Student: The target is a type VI secretion protein from Gammaproteobacteria.

Target sequence: MSETKNITVPEINKTVEQMLIKGRWLDALDFWINNTDSLVLIRWLAQFISQLSPEEDSLLLQSIVRWKEGDDEQRWEIFRHAESVGFSTQTGALAVSLFVSQGSLSPGPYDPVYAPSCSEKKIIYGILMHQSNKYYDAPDEGVFFLFRHWCNSHS

Starting minibinder: MTEAEKANKKAKELFDYFAEFVYKAMDEYEESGGKFAPLLLGLAEFLDHILKVLYKKFKKRGIADSILKLVQDLLKKVKKFIKKLQ

Co-folded model of the target and the binder:
């Protein structure tokens, strides 16, 4: 029996919270993102953005939330939708993070091209920083706000 | 069309797809006045890496030097874009 990396969700959350209490918001953010499954974070962000940002494209956010693992046709539809709403939007960036993490980046008839491992986490980091600055001037308060919402959804 | 010409055509089409992605990200940065730098930096670093992978694949397959140069030229632009976003 191979236990994962001996870090449970409660242990991750406690570690992140302790870093945040000590003002180590950058370390907290890195630890949170690197120790959490990206698809779970992406789906949470889609729900979070949908609830707090009514100006964002609700259909694209729902497509992200409901995306069935392995559904490559829908993955490409999500990417095309991201192009339409723009890559510099939260929802567009989030859609790209799902797209690059879950399959080949090359169109149908061409040989597969895969993103390097964890490339989507750089995009997720940017979204979390953007969200943090949207609600709070102080980065530690912003990251704490986001993390608390995350914990309420994943407790 | 020869097999080599077919391969180069497909490579050019794939390059054009990624180039369009790169240029759209750059255009959005300029249109926003740089407002969304954190969102775009991660994407730009991703694009830099993918273009390097693309170059290596094309070179291994013997794709025409003119197309390899297009990839290299685009890589230079992406590197400058990353510096601008930092």
């Amino acid at each position: 029996m191979s236990e994962t990396k001996n870090i449970t969700v409660p242990e991750i959350n406690k570690t992140v919270e302790q870093m945040l209490i000590k003002g180590r918001w950058l370390d907290a953010l890195d630890f949170w993102i690197n120790n959490t499954d990206s698809l779970v974070l992406i789906r949470w962000l889609a729900q979070f953005i949908s609830q707090l940002s009514p100006e964002e494209d609700s259909l694209l956010l729902q497509s992200i939330v409901r995306w069935k693992e392995g559904d490559d046709e829908q993955r490409w539809e999500i990417f095309r939708h991201a192009e339409s709403v723009g890559f510099s939007t939260q929802t567009g960036a989030l859609a790209v993070s799902l797209f690059v993490s879950q399959g080949s980046l090359s169109p149908g008839p061409y040989d597969p091209v895969y993103a390097p491992s964890c490339s989507e986490k750089k995009i997720i980091y940017g979204i979390l920083m953007h969200q943090s600055n949207k609600y709070y001037d102080a980065p530690d308060e912003g990251v704490f706000f986001l993390f608390r919402h995350w914990c309420n959804s994943h407790s | 069309m020869t097999e080599a010409e077919k391969a180069n055509k497909k490579a050019k089409e794939l390059f054009d797809y990624f180039a369009e992605f790169v240029y759209k990200a750059m255009d959005e940065y300029e249109e926003s006045g740089g407002k969304f730098a954190p969102l775009l930096l991660g994407l730009a670093e991703f694009l830099d890496h993918i273009l390097k992978v693309l170059y290596k694949k094309f070179k291994k397959r013997g794709i025409a030097d003119s197309i390899l140069k297009l990839v290299q030229d685009l890589l230079k632009k992406v590197k400058k874009f990353i510096k601008k976003l930092q």

Tutor: Every structure here, and every gain, loss or lack of change, is computed rather than measured.

Student: What does the binder replacement Glu13Val do?

Tutor: Predicted binding stays about the same, so the start remains the running best. On helix 1, valine trades glutamate's hydrogen bond to target Tyr110 for packing against it, suggesting that the bond is dispensable.

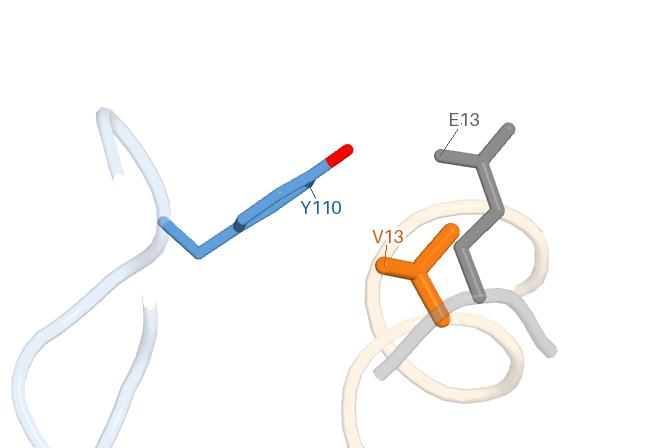
Glu13Val beside target Tyr110, with the old side chain gray, the new one orange and the target blue. In every panel, a dashed line is a polar contact in that particular model; the text counts only contacts that most of the models share.

Student: And Glu45Lys, on helix 2?

Tutor: This variant is expected to be a much weaker binder. Glu45 forms a salt bridge with target Lys122. Lysine would put like charges together, a plausible cause, though the variant cannot be placed reliably on the target.

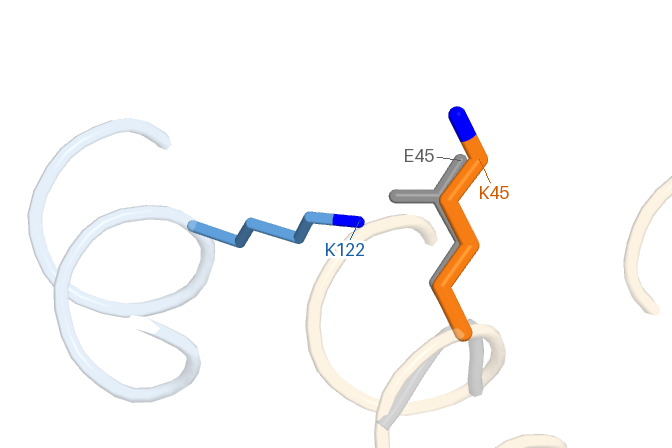
Glu45Lys near target Lys122, overlaid on the earlier design's pose.

Student: What about Lys10Val with Ile50Met?

Tutor: The modelled interface deteriorates. Val10 still touches target Tyr110, while Met50 keeps target Leu105 but exchanges Val113 for Ala115. The binder's Glu45 salt bridge also disappears, which may contribute, but neither replacement can be blamed alone.

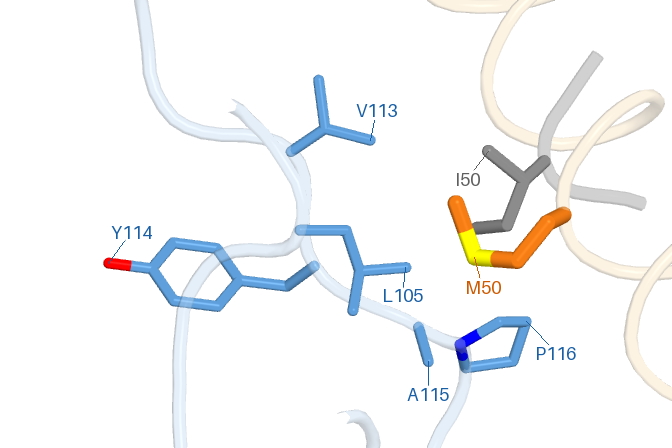
Ile50Met among target Leu105, Val113 and Ala115.

Student: How do Leu43Phe and Lys57Arg fare?

Tutor: They are predicted to boost binding greatly, and this variant becomes the running best. On helix 2, Phe43 retains leucine's contact with target Phe87 and also reaches Val96. Arg57, like lysine, hydrogen-bonds to the backbone of target Pro112. The larger ring may fill a hydrophobic patch better, though its effect is not isolated.

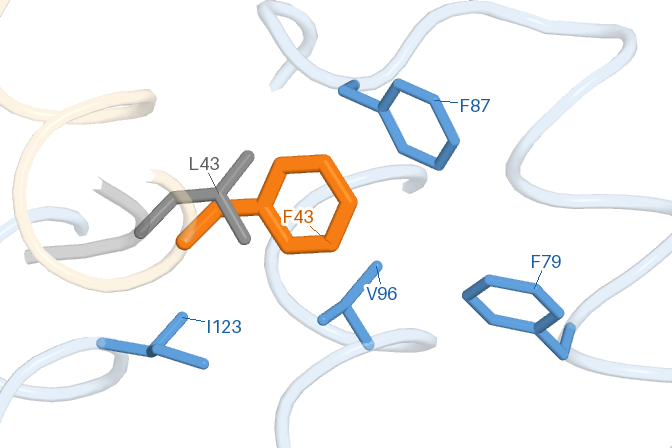
Leu43Phe with target Phe79, Phe87, Val96 and Ile123.

Student: What follows from Phe21Tyr and Leu39Glu?

Tutor: The modelled interface deteriorates sharply. Tyr21 keeps its packing and adds a hydrogen bond to target Glu83. Glu39 hydrogen-bonds to target Gln90 and His130, but places a charge against Ala93 and Ile127, where leucine sat. Stripping water from these polar groups may cost more than the bonds repay.

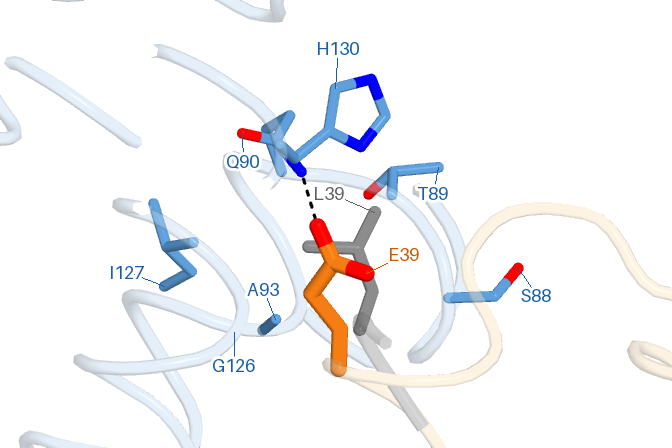
Leu39Glu among target Gln90, Ala93, Ile127 and His130.

Student: And Pro38Leu with Arg57Tyr?

Tutor: A much weaker binder is expected. Pro38 rests against target Gly126, which leucine only grazes. Tyr57 gives up the backbone bond to target Pro112 for bonding and packing with Asp111. Either the lost fit or the shifted bond could matter.

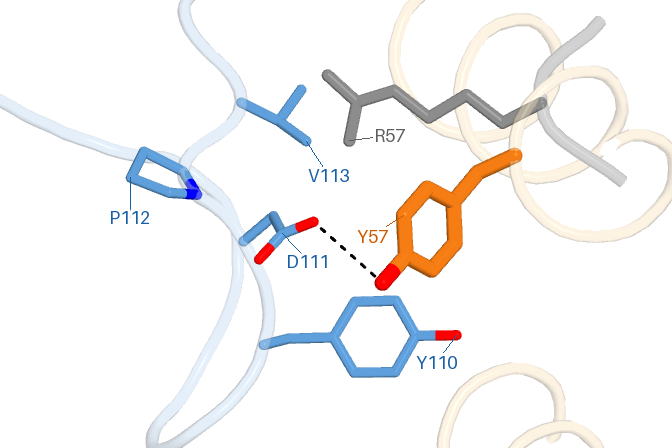
Arg57Tyr beside target Asp111 and Pro112.

Student: What happens with Lys24Asn and Leu40Tyr?

Tutor: They are predicted to diminish binding greatly. Both original residues lie against target Phe87, and Lys24 also bonds to the backbone of target Glu83. Asparagine may be too short or tyrosine too bulky, but the variant's placement is too uncertain to tell.

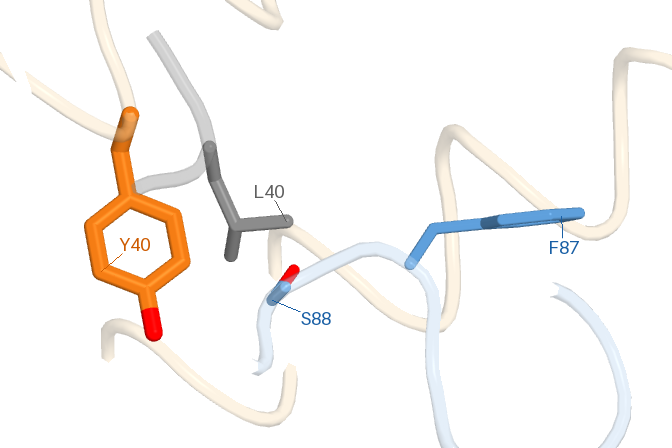
Leu40Tyr near target Phe87 and Ser88.

Student: How about Phe36Met and Val53Ala?

Tutor: The modelled interface deteriorates markedly. Phe36 leans on target His130, whereas methionine meets Ser88 instead. Ala53 scarcely reaches target Val113, which valine contacts. Thinner packing at both spots on helix 2 is a likely explanation.

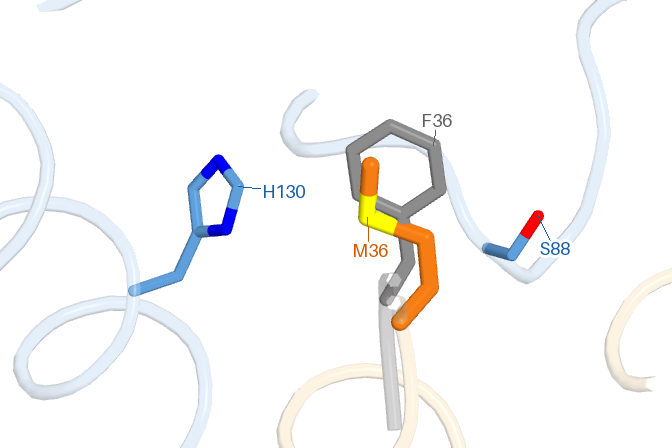
Phe36Met with target Ser88 and His130.

Student: What do Phe18Tyr and Glu28Asp do?

Tutor: This variant is expected to be a far weaker binder. Tyr18 turns a glancing contact with target Leu105 into a backbone hydrogen bond. However, Glu28 bonds to target Ser88 and the backbones of Phe87 and Ser88, and Asp28 loses that network. The charge is unchanged, so the shorter reach probably matters.

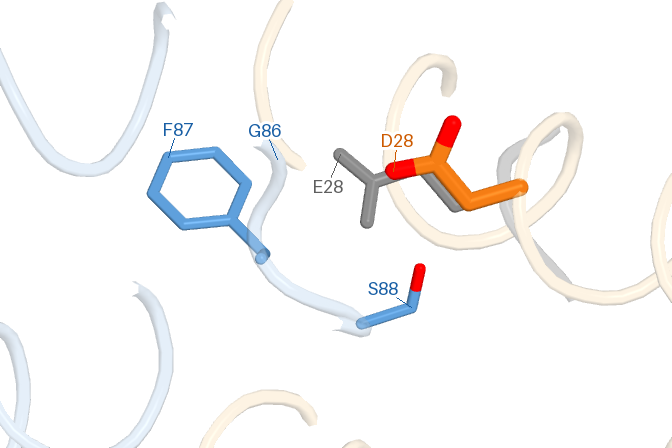
Glu28Asp beside target Gly86, Phe87 and Ser88.

Student: And Phe21Leu?

Tutor: The modelled interface improves, and Leu21 joins the running best. This helix 1 residue keeps target Phe79 and Phe87 but no longer presses on Glu83. Binder Glu20 also ceases to sit near that like charge, and binder Phe46 gains target Phe99. A compact hydrophobic side chain seems to fit here better than a ring.

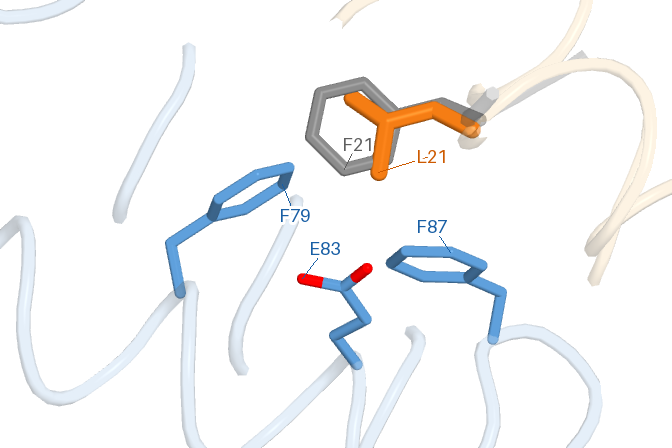
Phe21Leu among target Phe79, Glu83 and Phe87.

Student: What about Phe36Tyr with Arg57Pro?

Tutor: The pair is predicted to diminish binding severely. Tyr36 keeps target His130 and adds Ser88, but Pro57 loses arginine's bonds to the backbones of target Asp111 and Pro112, with no stable contact in exchange. Proline cannot donate those bonds and may distort helix 2, making it the likelier cause.

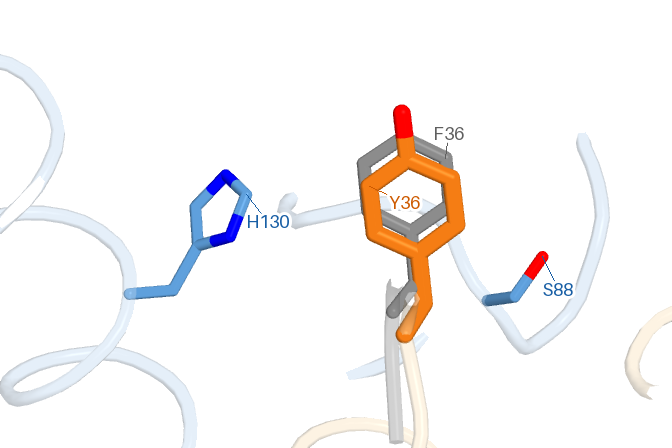
Phe36Tyr beside target Ser88 and His130.

Student: How do Phe46Val and Ile50Ala compare?

Tutor: This variant is expected to be a stronger binder and becomes the running best. Val46 keeps target Leu105 and gains Ala115, but loses Phe79, Phe99 and Val100. Ala50 only brushes target Leu105, where isoleucine packed. Those losses do not explain a gain. Perhaps smaller side chains let helix 1 settle, since binder Glu13, Tyr17 and Phe18 gain packing on target Tyr110, Trp76 and Leu105, respectively.

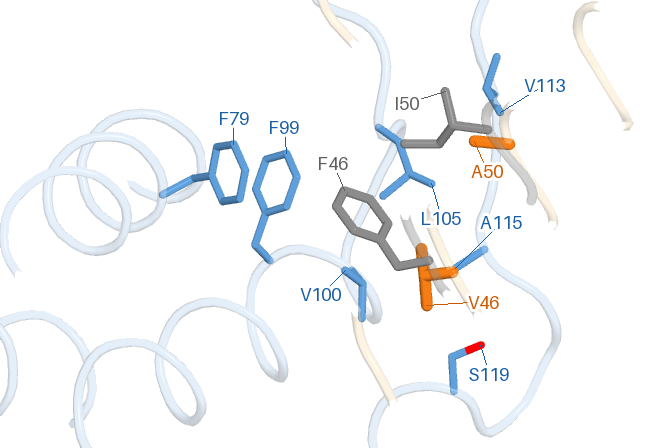
Phe46Val and Ile50Ala with target Phe79, Val100, Leu105 and Ala115.

Student: And Glu13Met with Arg57Lys?

Tutor: Predicted binding is essentially unchanged, so the running best stands. Met13 loses the hydrogen bond and most packing with target Tyr110, while Lys57 preserves the backbone bond to target Pro112. Either long, basic side chain appears adequate there.

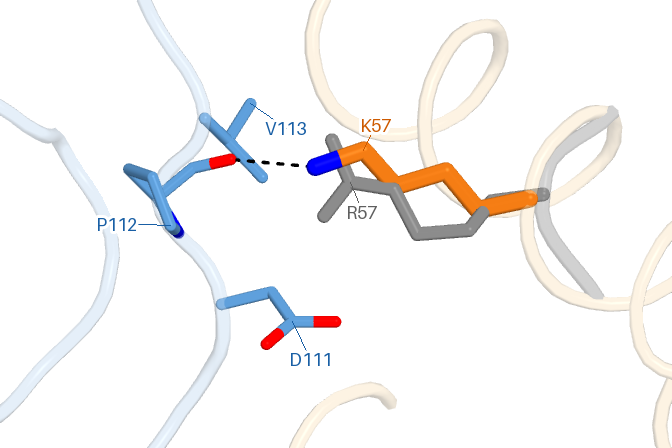
Arg57Lys near target Asp111, Pro112 and Val113.

Student: What does Lys24Val do?

Tutor: The modelled interface is about as good, and lysine stays. Valine loses the bond and packing with target Glu83 but still touches Phe87, so nonpolar contact may suffice.

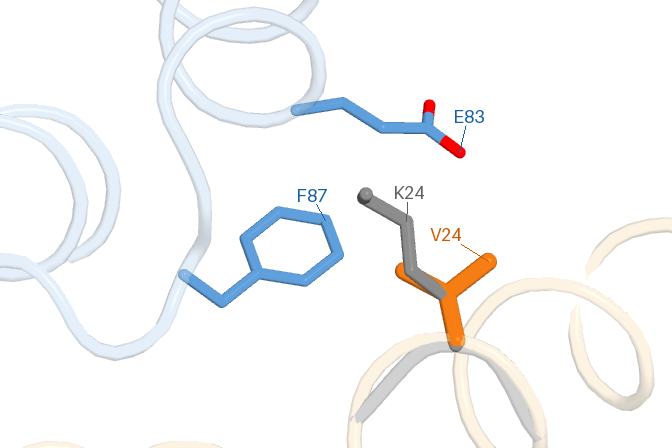
Lys24Val beside target Glu83 and Phe87.

Student: How about Glu13Asp and Ala25Leu?

Tutor: A comparable binder is expected, and neither replacement is kept. Asp13 touches target Tyr110 without glutamate's hydrogen bond, while Leu25 packs against target Phe87, which alanine hardly reaches. The effects may be small or may cancel.

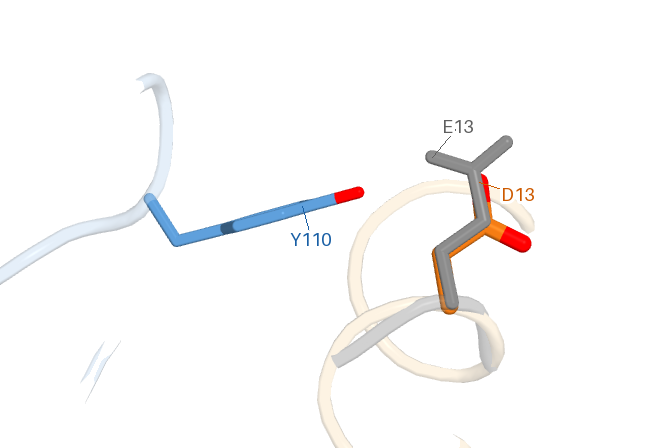
Glu13Asp next to target Tyr110.

Student: And Phe43Tyr with Leu54Ile?

Tutor: Predicted binding holds level, leaving the running best in place. Tyr43 covers target Phe79, Phe87, Val96 and Val100 as phenylalanine does, suggesting that either ring serves. Ile54, like leucine, only skims target Val113.

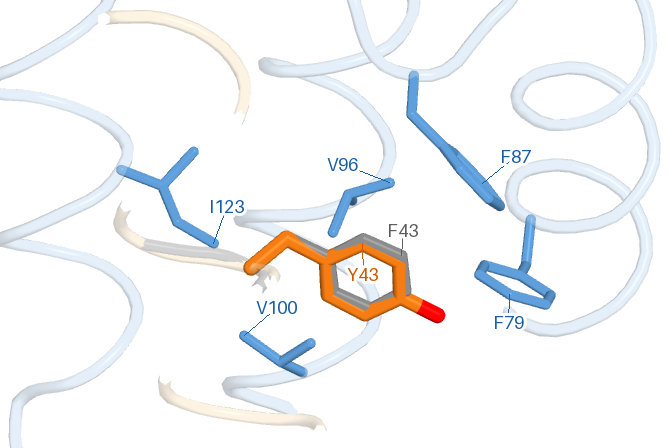
Phe43Tyr among target Phe79, Phe87, Val96 and Val100.

Student: Which design is best overall?

Tutor: The one carrying Phe21Leu, Leu43Phe, Phe46Val, Ile50Ala and Lys57Arg. It is expected to be a much stronger binder than the start, and its interface is modelled with confidence.

Its sequence: MTEAEKANKKAKELFDYFAELVYKAMDEYEESGGKFAPLLLGFAEVLDHALKVLYKRFKKRGIADSILKLVQDLLKKVKKFIKKLQ

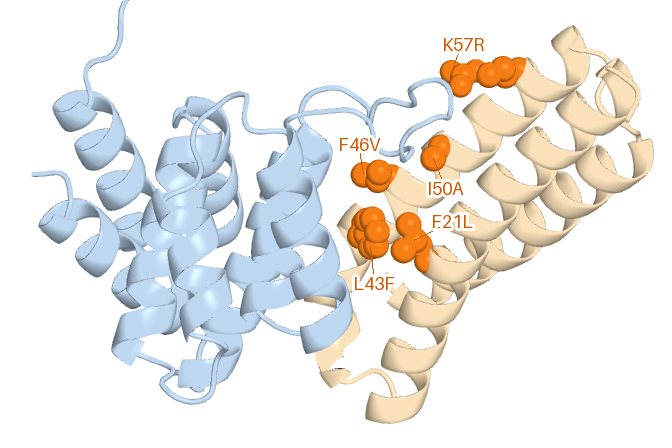
The final complex, with the target pale blue, the binder pale orange and side chains that differ from the start as orange spheres.

Student: What does this target want from a binder?

Tutor: The predictions favor hydrophobic cover over target Phe79, Phe87, Val96 and Val100, supplied by an aromatic ring at binder position 43 and leucines at 21 and 40. Near target Leu105, they prefer the small pair Val46 and Ala50. Around target His130, they favor keeping binder Phe36 and Leu39, though that evidence comes from paired replacements.

The favored polar anchors are binder Glu28 at the target's Phe87 and Ser88 loop, Glu45 opposite target Lys122, and arginine or lysine at 57 for the backbone of target Pro112. Binder position 13 looks tolerant, and 24 accepts valine. The predictions argue against reversing the binder's charge at 45 and, less directly, against shortening 28, charging 39, enlarging 40, or placing proline or tyrosine at 57.